# Side-chain edits to a minibinder against a HicB-like antitoxin domain

The surface covered by the binder comprised strands near both ends of the target sequence, together with neighbouring helices and loops. It belonged to a HicB-like antitoxin domain-containing protein from Oscillatoriophycideae. All structures and binding outcomes described here came from computation rather than experiment.

Target sequence: MTYYIATVHKDTDSDYGVQFYDFPGCITAEETIEATQIIAQEALIGHINLMVADGDEIPVPSSLETILSDSDHQDAIAFLVIHIPDKTFNRINT

Starting minibinder, 89 residues: DYIGFILKPGTPEAKELIKKVAKNFDALIPKVVGAGSREKAAEIIVEFFEELLGAKSVDYSTKFNPEYENLILRVTYPDLEFIFILFNN

A model of the two together, with the target as the first chain:
């Protein structure tokens, strides 16, 4: 099983912004914290599907320790553990 | 199968605890995801903190949120709170 960690960011009066350390272009925004995990998972699956289709290499998941050491992510208010089904990586292409 | 957590960082001591948690977090994730229930996942997380901190002083609470059907586990240390939102799929 494969997991990626997302960072959650919020300013006053903004939506919850969700980013993936390992996938810089994969970004979502949701009105509630409860929605962030489900929507972030769907977004990352779609992002990986496109990368696989283009023949791109898929990054190895970075640890929480690595992400916390990066100054660009020190303002995160939350971290989400995002499960990616093995079929997403297309060894089987299902 | 989802977990999410929120950090409320505080003192320098809290930063050292967060680093210790982060170093061990990859081992925690498969146990929580494979737990079979939100309640079992919460037990696993509490045991993780008890082992990490030497067991005697982990304060925790749980609250079920019927609107989203999730279990909110709070693990509290003097200037730090870990909040786990546990979904049952």
């Amino acid at each position: 099983m494969t997991y990626y960690i997302a960072t959650v960011h919020k300013d006053t009066d903004s939506d919850y912004g969700v980013q993936f350390y390992d996938f810089p272009g994969c970004i979502t925004a949701e009105e509630t914290i409860e929605a962030t995990q489900i929507i972030a998972q769907e977004a990352l699956i779609g992002h990986i599907n496109l990368m696989v289709a283009d023949g791109d290499e898929i990054p190895v998941p970075s640890s929480l320790e690595t992400i916390l050491s990066d100054s660009d992510h020190q303002d995160a208010i939350a971290f989400l553990v995002i499960h990616i089904p093995d079929k997403t990586f297309n060894r089987i292409n299902t | 199968d989802y977990i999410g957590f929120i950090l409320k960082p505080g003192t320098p001591e809290a930063k050292e605890l967060i680093k210790k948690v982060a170093k061990n977090f990859d081992a925690l994730i498969p146990k929580v995801v494979g737990a079979g229930s939100r309640e079992k996942a919460a037990e696993i997380i509490v045991e993780f903190f008890e082992e990490l901190l030497g067991a005697k002083s982990v304060d925790y609470s749980t609250k079920f949120n019927p609107e989203y059907e999730n279990l909110i586990l709070r693990v509290t240390y003097p200037d730090l709170e870990f909040i786990f939102i546990l979904f049952n799929n």

At the outset, the binder's first strand lay against target Gln37, Ala78 and Phe79, while its first helix covered target Met1, Tyr3, Leu64 and Val81. Each variant was made from, and compared with, the best design so far, termed the template.

(1) I44V+S61E altered binder Ile44 in the second helix and Ser61 in the second strand, neither in steady contact with the target. The pair was expected to leave binding about as it was, and was not kept. Val44 and Glu61 also stayed clear of the target, which probably explained why a smaller side chain and an added charge mattered little.

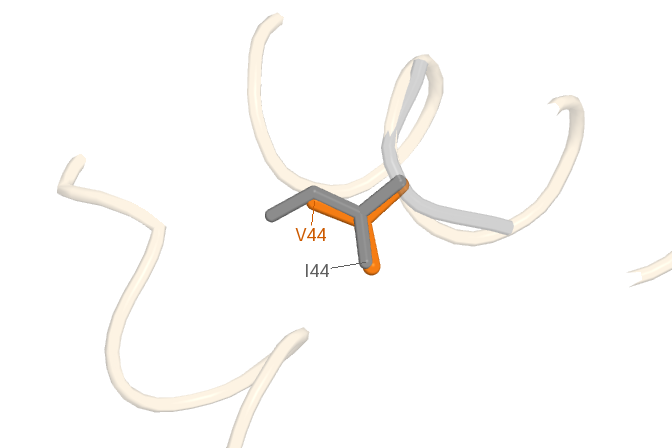
The I44V site, with the old side chain gray and the new one orange; target residues, blue in close-ups, were too distant to draw. These views use one predicted model apiece and draw its polar contacts as dashes; some don't hold up in repeat predictions, and the text doesn't count them.

(2) Y2Q+F5I replaced binder Tyr2, a loop residue resting on target Gln37 and Gln41, and Phe5, a first-strand residue grazing target Phe79. Set against the template, this variant was a roughly equivalent binder in the prediction and was not retained. Binder Gln2 stayed on target Gln37 and hydrogen-bonded to Gln41, while binder Ile5 formed a main-chain hydrogen bond with target Phe79. These bonds may only have offset the loss of aromatic surface.

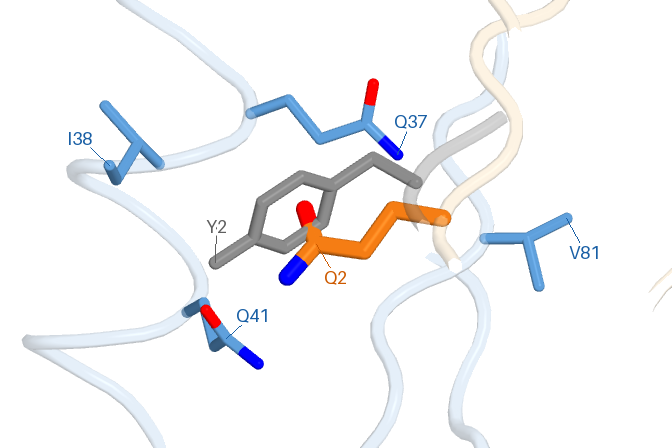
Y2Q beside target Gln37, Ile38, Gln41 and Val81.

(3) A27E+F84W changed binder Ala27 in the first helix and Phe84 in the fourth strand, both without a lasting target contact. In silico, the variant's affinity was on par with that of the template, which remained in place. Binder Ile18 came to rest on target Leu68, but neither new side chain engaged the target, a likely reason for the neutral result.

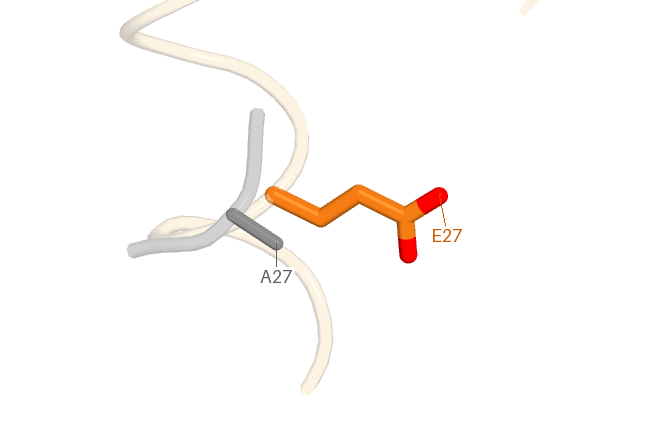
The A27E site, with no target residue near enough to draw.

(4) K8I+F87Y replaced binder Lys8 in the first strand, which had no stable partner on the target, and Phe87 in the fourth, which brushed target Gln37. The change was predicted to help binding greatly, and the variant became the template. Binder Ile8 packed against target Ile33, while binder Tyr87 lay on target Gln37 and hydrogen-bonded to the backbone of Val81. Binder Phe5 also gained a main-chain hydrogen bond with target Val81, and binder Ile6 settled against target Gln37 and Leu80. Exchanging a charged side chain for a branched hydrophobic one plausibly seated the whole strand better, although this variant alone could not separate the edits.

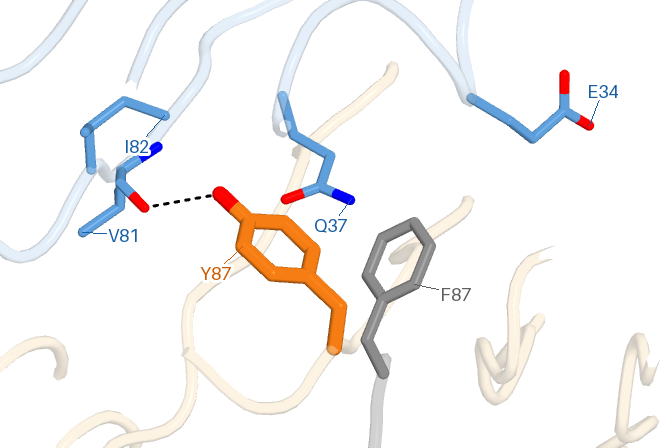
F87Y with target Glu34, Gln37, Val81 and Ile82.

(5) A22L+F25Y enlarged two residues of the binder's first helix: Ala22, which touched target Leu64 and Glu65, and Phe25, which lay on target Ile5, Leu64 and Val81. According to the prediction, the variant bound far worse than the template, and it was discarded. The binder shifted, with its Leu22 on target Leu64 and its Tyr25 against target Tyr3, Val81 and His83, hydrogen-bonding to the last. Despite new contacts elsewhere, binder Phe5 lost its hold on target Val81, and binder Ile6 left target Ile33. Extra bulk beneath the helix may have levered the strand out of position.

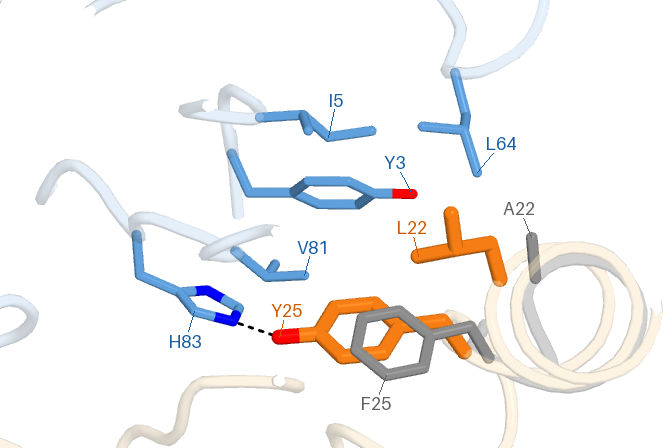
A22L+F25Y with target Tyr3, Ile5, Leu64, Val81 and His83, the old binder overlaid on the new pose.

(6) D26L+Y68N replaced binder Asp26, a first-helix residue skimming target Tyr3 and Ser63, and binder Tyr68, a loop residue that hydrogen-bonded to target Thr32 and covered Glu34 and Ala35. The computed outcome was a large loss of binding, so the template stood. Neither new residue held a target contact, and the pose moved. Binder Lys15 gained a hydrogen bond to target Gln74, but binder Ile8, Ile18 and Phe25 parted from target Ile33, Phe79 and Ile5, respectively. Asparagine was probably too short to replace the tyrosine, though D26L may have contributed.

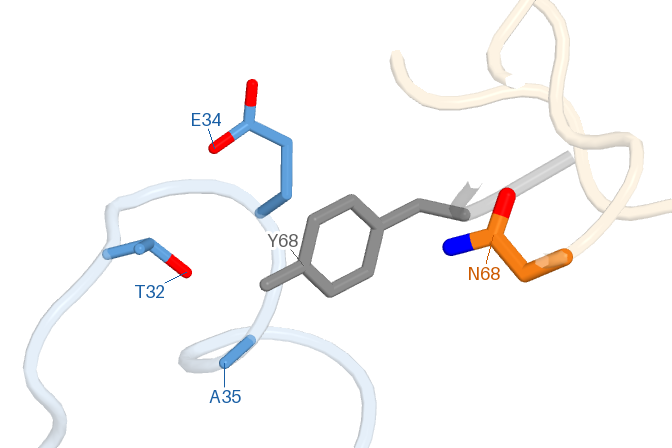
Y68N near target Thr32, Glu34 and Ala35.

(7) F5W+N89L altered binder Phe5, which packed and paired backbones with target Val81, and the binder's terminal Asn89, which lightly touched target Gln37, Gln41 and His83. The edits were expected to weaken binding severely and were dropped. Binder Trp5 preserved the interactions with target Val81, and binder Leu89 still grazed target Gln37 and His83. The contacts did not explain the loss.

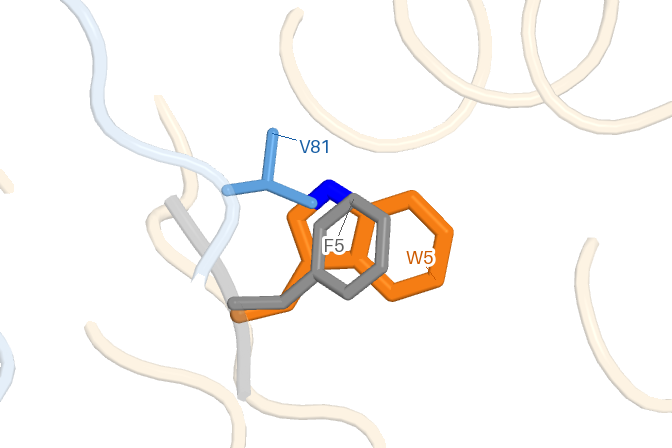
F5W against target Val81.

(8) Y2H+Y87F changed binder Tyr2, by then resting on target Met1 and His83, and binder Tyr87, which lay on target Gln37 and bonded to the Val81 backbone. Set against the template, the variant was modelled as an equivalent binder and was not adopted. His2 kept the tyrosine's partners, while Phe87 lost the hydrogen bond but packed against target Gln37 and Ile82. The hydroxyl of binder Tyr87 thus appeared dispensable, pointing toward K8I as the main source of the earlier gain.

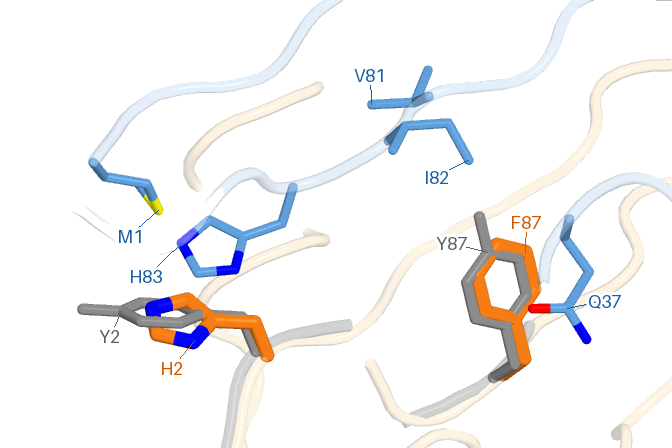
Y2H+Y87F with target Met1, Gln37, Val81, Ile82 and His83.

(9) G4Y+K23R replaced binder Gly4 in the first strand and Lys23 in the first helix, in marginal contact with target Val81 and Glu65, respectively. In silico, affinity declined sharply relative to the template, which was retained. Binder Tyr4 only brushed target Gln37, Phe79, Leu80 and Val81, and binder Arg23 remained at the fringe of target Glu65. A ring may have fitted poorly where glycine had allowed a close approach, but the contacts gave no clear cause.

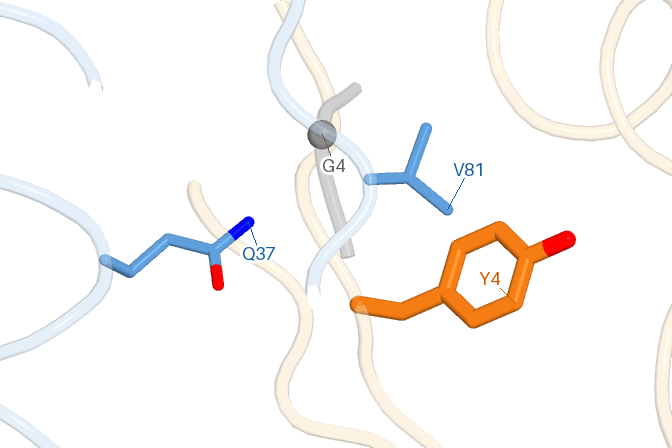
G4Y near target Gln37 and Val81, the old binder overlaid on the new pose.

(10) I8K+E51K restored lysine in place of binder Ile8, which packed against target Ile33, and reversed the charge of binder Glu51, a second-helix residue with no steady target contact. The change was predicted to hurt binding badly and was rejected. Binder Lys8 merely grazed target Ile77, and binder Lys51 found no partner. Binder Phe5 lost its main-chain bond to target Val81, and binder Ile6 left target Gln37 and Leu80. This reversal of the gains in variant 4 suggested that Ile8 anchored the strand, although an effect of E51K could not be excluded.

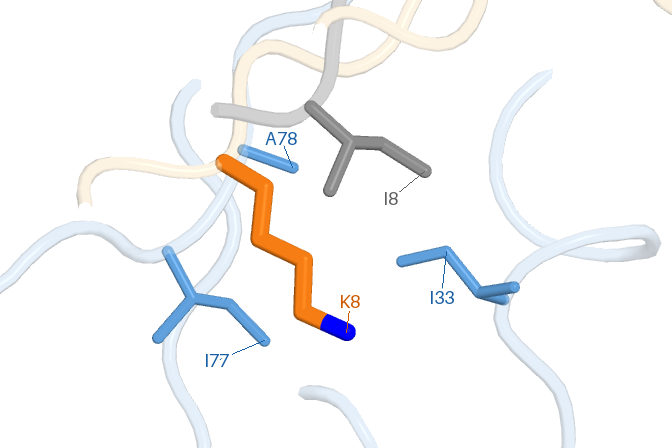
I8K with target Ile33, Ile77 and Ala78.

(11) V33L+Y68H altered binder Val33, a first-helix residue on target Met1, and binder Tyr68, which engaged target Thr32, Glu34 and Ala35. According to the prediction, the variant bound much worse than the template, and it was set aside. Binder Leu33 still met target Met1, but binder His68 made no lasting contact, and binder Ile6 slipped off target Gln37. As in variant 6, a shorter residue seemed unable to match tyrosine's reach, though neither variant changed position 68 alone.

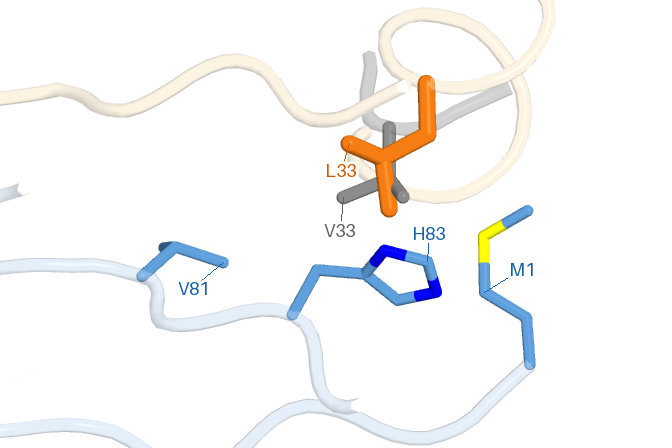
V33L beside target Met1, Val81 and His83.

(12) A22I+N65K replaced binder Ala22, seated on target Leu64 and Glu65, and binder Asn65, a second-strand residue just reaching target Glu34. The modelled outcome was a large loss of binding, leaving the template unchanged. Binder Ile22 contacted target Ile5, Leu64 and Val81, while binder Lys65 had no steady partner. The pose shifted, creating some contacts but separating binder Leu7, Ile18 and Phe25 from target Phe79, Leu68 and Ile5, respectively. Together with variant 5, this suggested that a larger residue at binder position 22 displaced the helix.

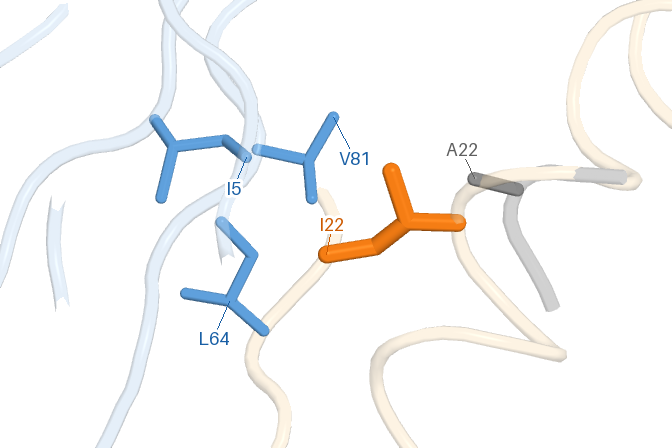
A22I with target Ile5, Leu64 and Val81, the old binder overlaid on the new pose.

(13) V21H+I85F changed binder Val21, a first-helix residue without a stable target contact, and binder Ile85, a fourth-strand residue that scarcely reached target Ile33. The pair was expected to improve binding, and this variant became the template. Binder Phe85 packed against target Ile33 and Glu34, whereas binder His21 stayed unengaged, making the ring's longer reach the likelier, though unproven, cause. The first helix also traded contacts. Its Lys15 bonded to the backbone of target Ala76, and its Lys23 and Asp26 settled on target Glu65 and Ser63, while its Ile18 and Ala22 gave up hydrophobic packing.

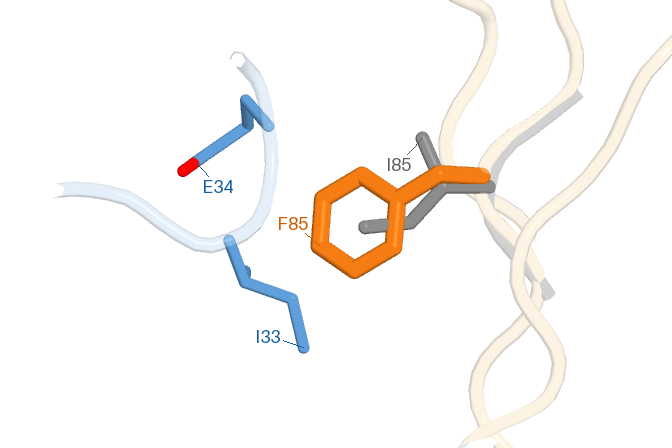
I85F against target Ile33 and Glu34.

(14) K19Y+F25Y altered the binder's first helix at Lys19, which brushed target Leu68 and Gln74, and at Phe25, by then only grazing target Leu64. Set against the template, the variant was predicted to be a comparable binder and was not kept. Binder Tyr19 and Tyr25 lay on target Leu68 and Leu64, respectively, but binder Phe85 lost target Ile33, perhaps cancelling any benefit. Tolerance of F25Y cast further suspicion on A22L in variant 5, although the templates differed.

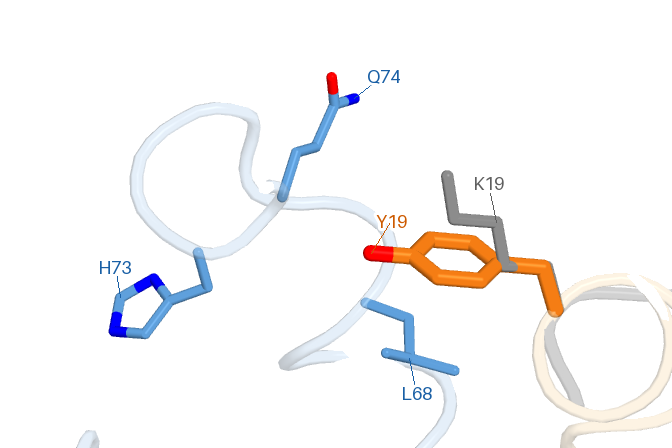
K19Y near target Leu68, His73 and Gln74.

(15) I18V+D26Y replaced binder Ile18, a first-helix residue loosely touching target Leu64, Leu68 and Phe79, and binder Asp26, which rested on target Ser63 and Leu64 and hydrogen-bonded to the backbone of Leu64 and Glu65. In silico, affinity was about level with that of the template, which stood. Val18 kept the same light contacts. Binder Tyr26 lost the hydrogen bonds but spread over target Tyr3, Ile5, Ser63 and Leu64, and binder Ile29 reached target Ile5. Broader packing apparently compensated for the polar interactions.

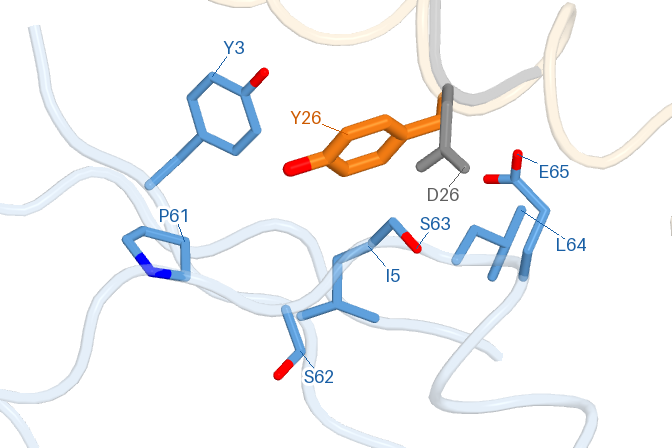
D26Y with target Tyr3, Ile5 and the stretch from Pro61 to Glu65.

(16) D26E+F85M lengthened binder Asp26, bonded to the backbone of target Leu64 and Glu65, and replaced binder Phe85, which covered target Ile33 and Glu34. The change was computed to be essentially neutral for binding and was not carried forward. Both new residues reproduced their predecessors' contacts, and binder Ile8 additionally touched target Ala78. Either carboxylate could presumably accept hydrogen bonds from the exposed amides at the start of the target helix, while methionine seemed to match phenylalanine's reach.

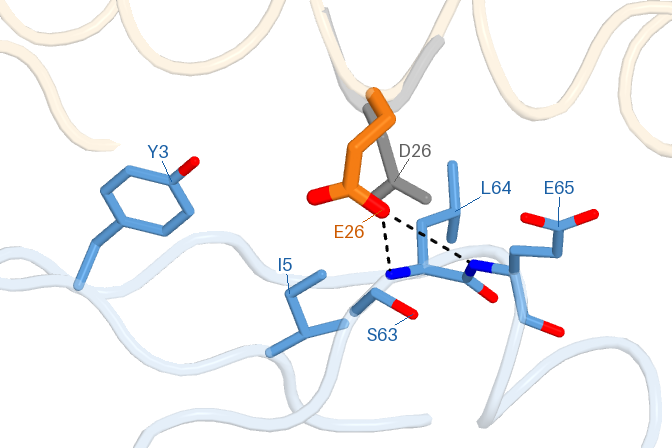
D26E with target Tyr3, Ile5, Ser63, Leu64 and Glu65.

The best design was variant 13, carrying K8I+V21H+I85F+F87Y. It was predicted to bind far better than the starting minibinder, and its interface was modelled with confidence.

Final sequence: DYIGFILIPGTPEAKELIKKHAKNFDALIPKVVGAGSREKAAEIIVEFFEELLGAKSVDYSTKFNPEYENLILRVTYPDLEFIFFLYNN

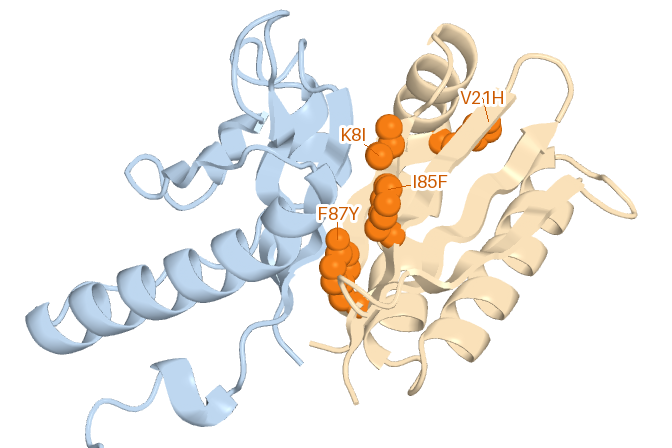
The final complex, with the target pale blue, the binder pale orange and side chains differing from the start as orange spheres.

The predictions favored a binder whose first strand paired with the target backbone, Phe5 with target Val81 and Leu7 with target Phe79, and whose hydrophobic side chains gathered around target Ile33. On the binder, that meant isoleucine at positions 6 and 8 and a long nonpolar residue, phenylalanine or methionine, at 85. They also favored tyrosine at binder position 68, reaching target Thr32, Glu34 and Ala35, while either tyrosine or phenylalanine served at 87. Along the binder's first helix, Ile29 and Val33 covered target Tyr3 and Met1, position 22 was best left small, and position 26 accepted either a backbone-binding carboxylate or a well-packed tyrosine.

The features to avoid, each inferred from paired edits, were lysine at binder position 8, bulk at 22 and shorter polar residues at 68. G4Y+K23R and F5W+N89L were also disfavored, for less evident reasons. Added contacts did not raise predicted affinity when they came at the expense of the first strand's hold on the target.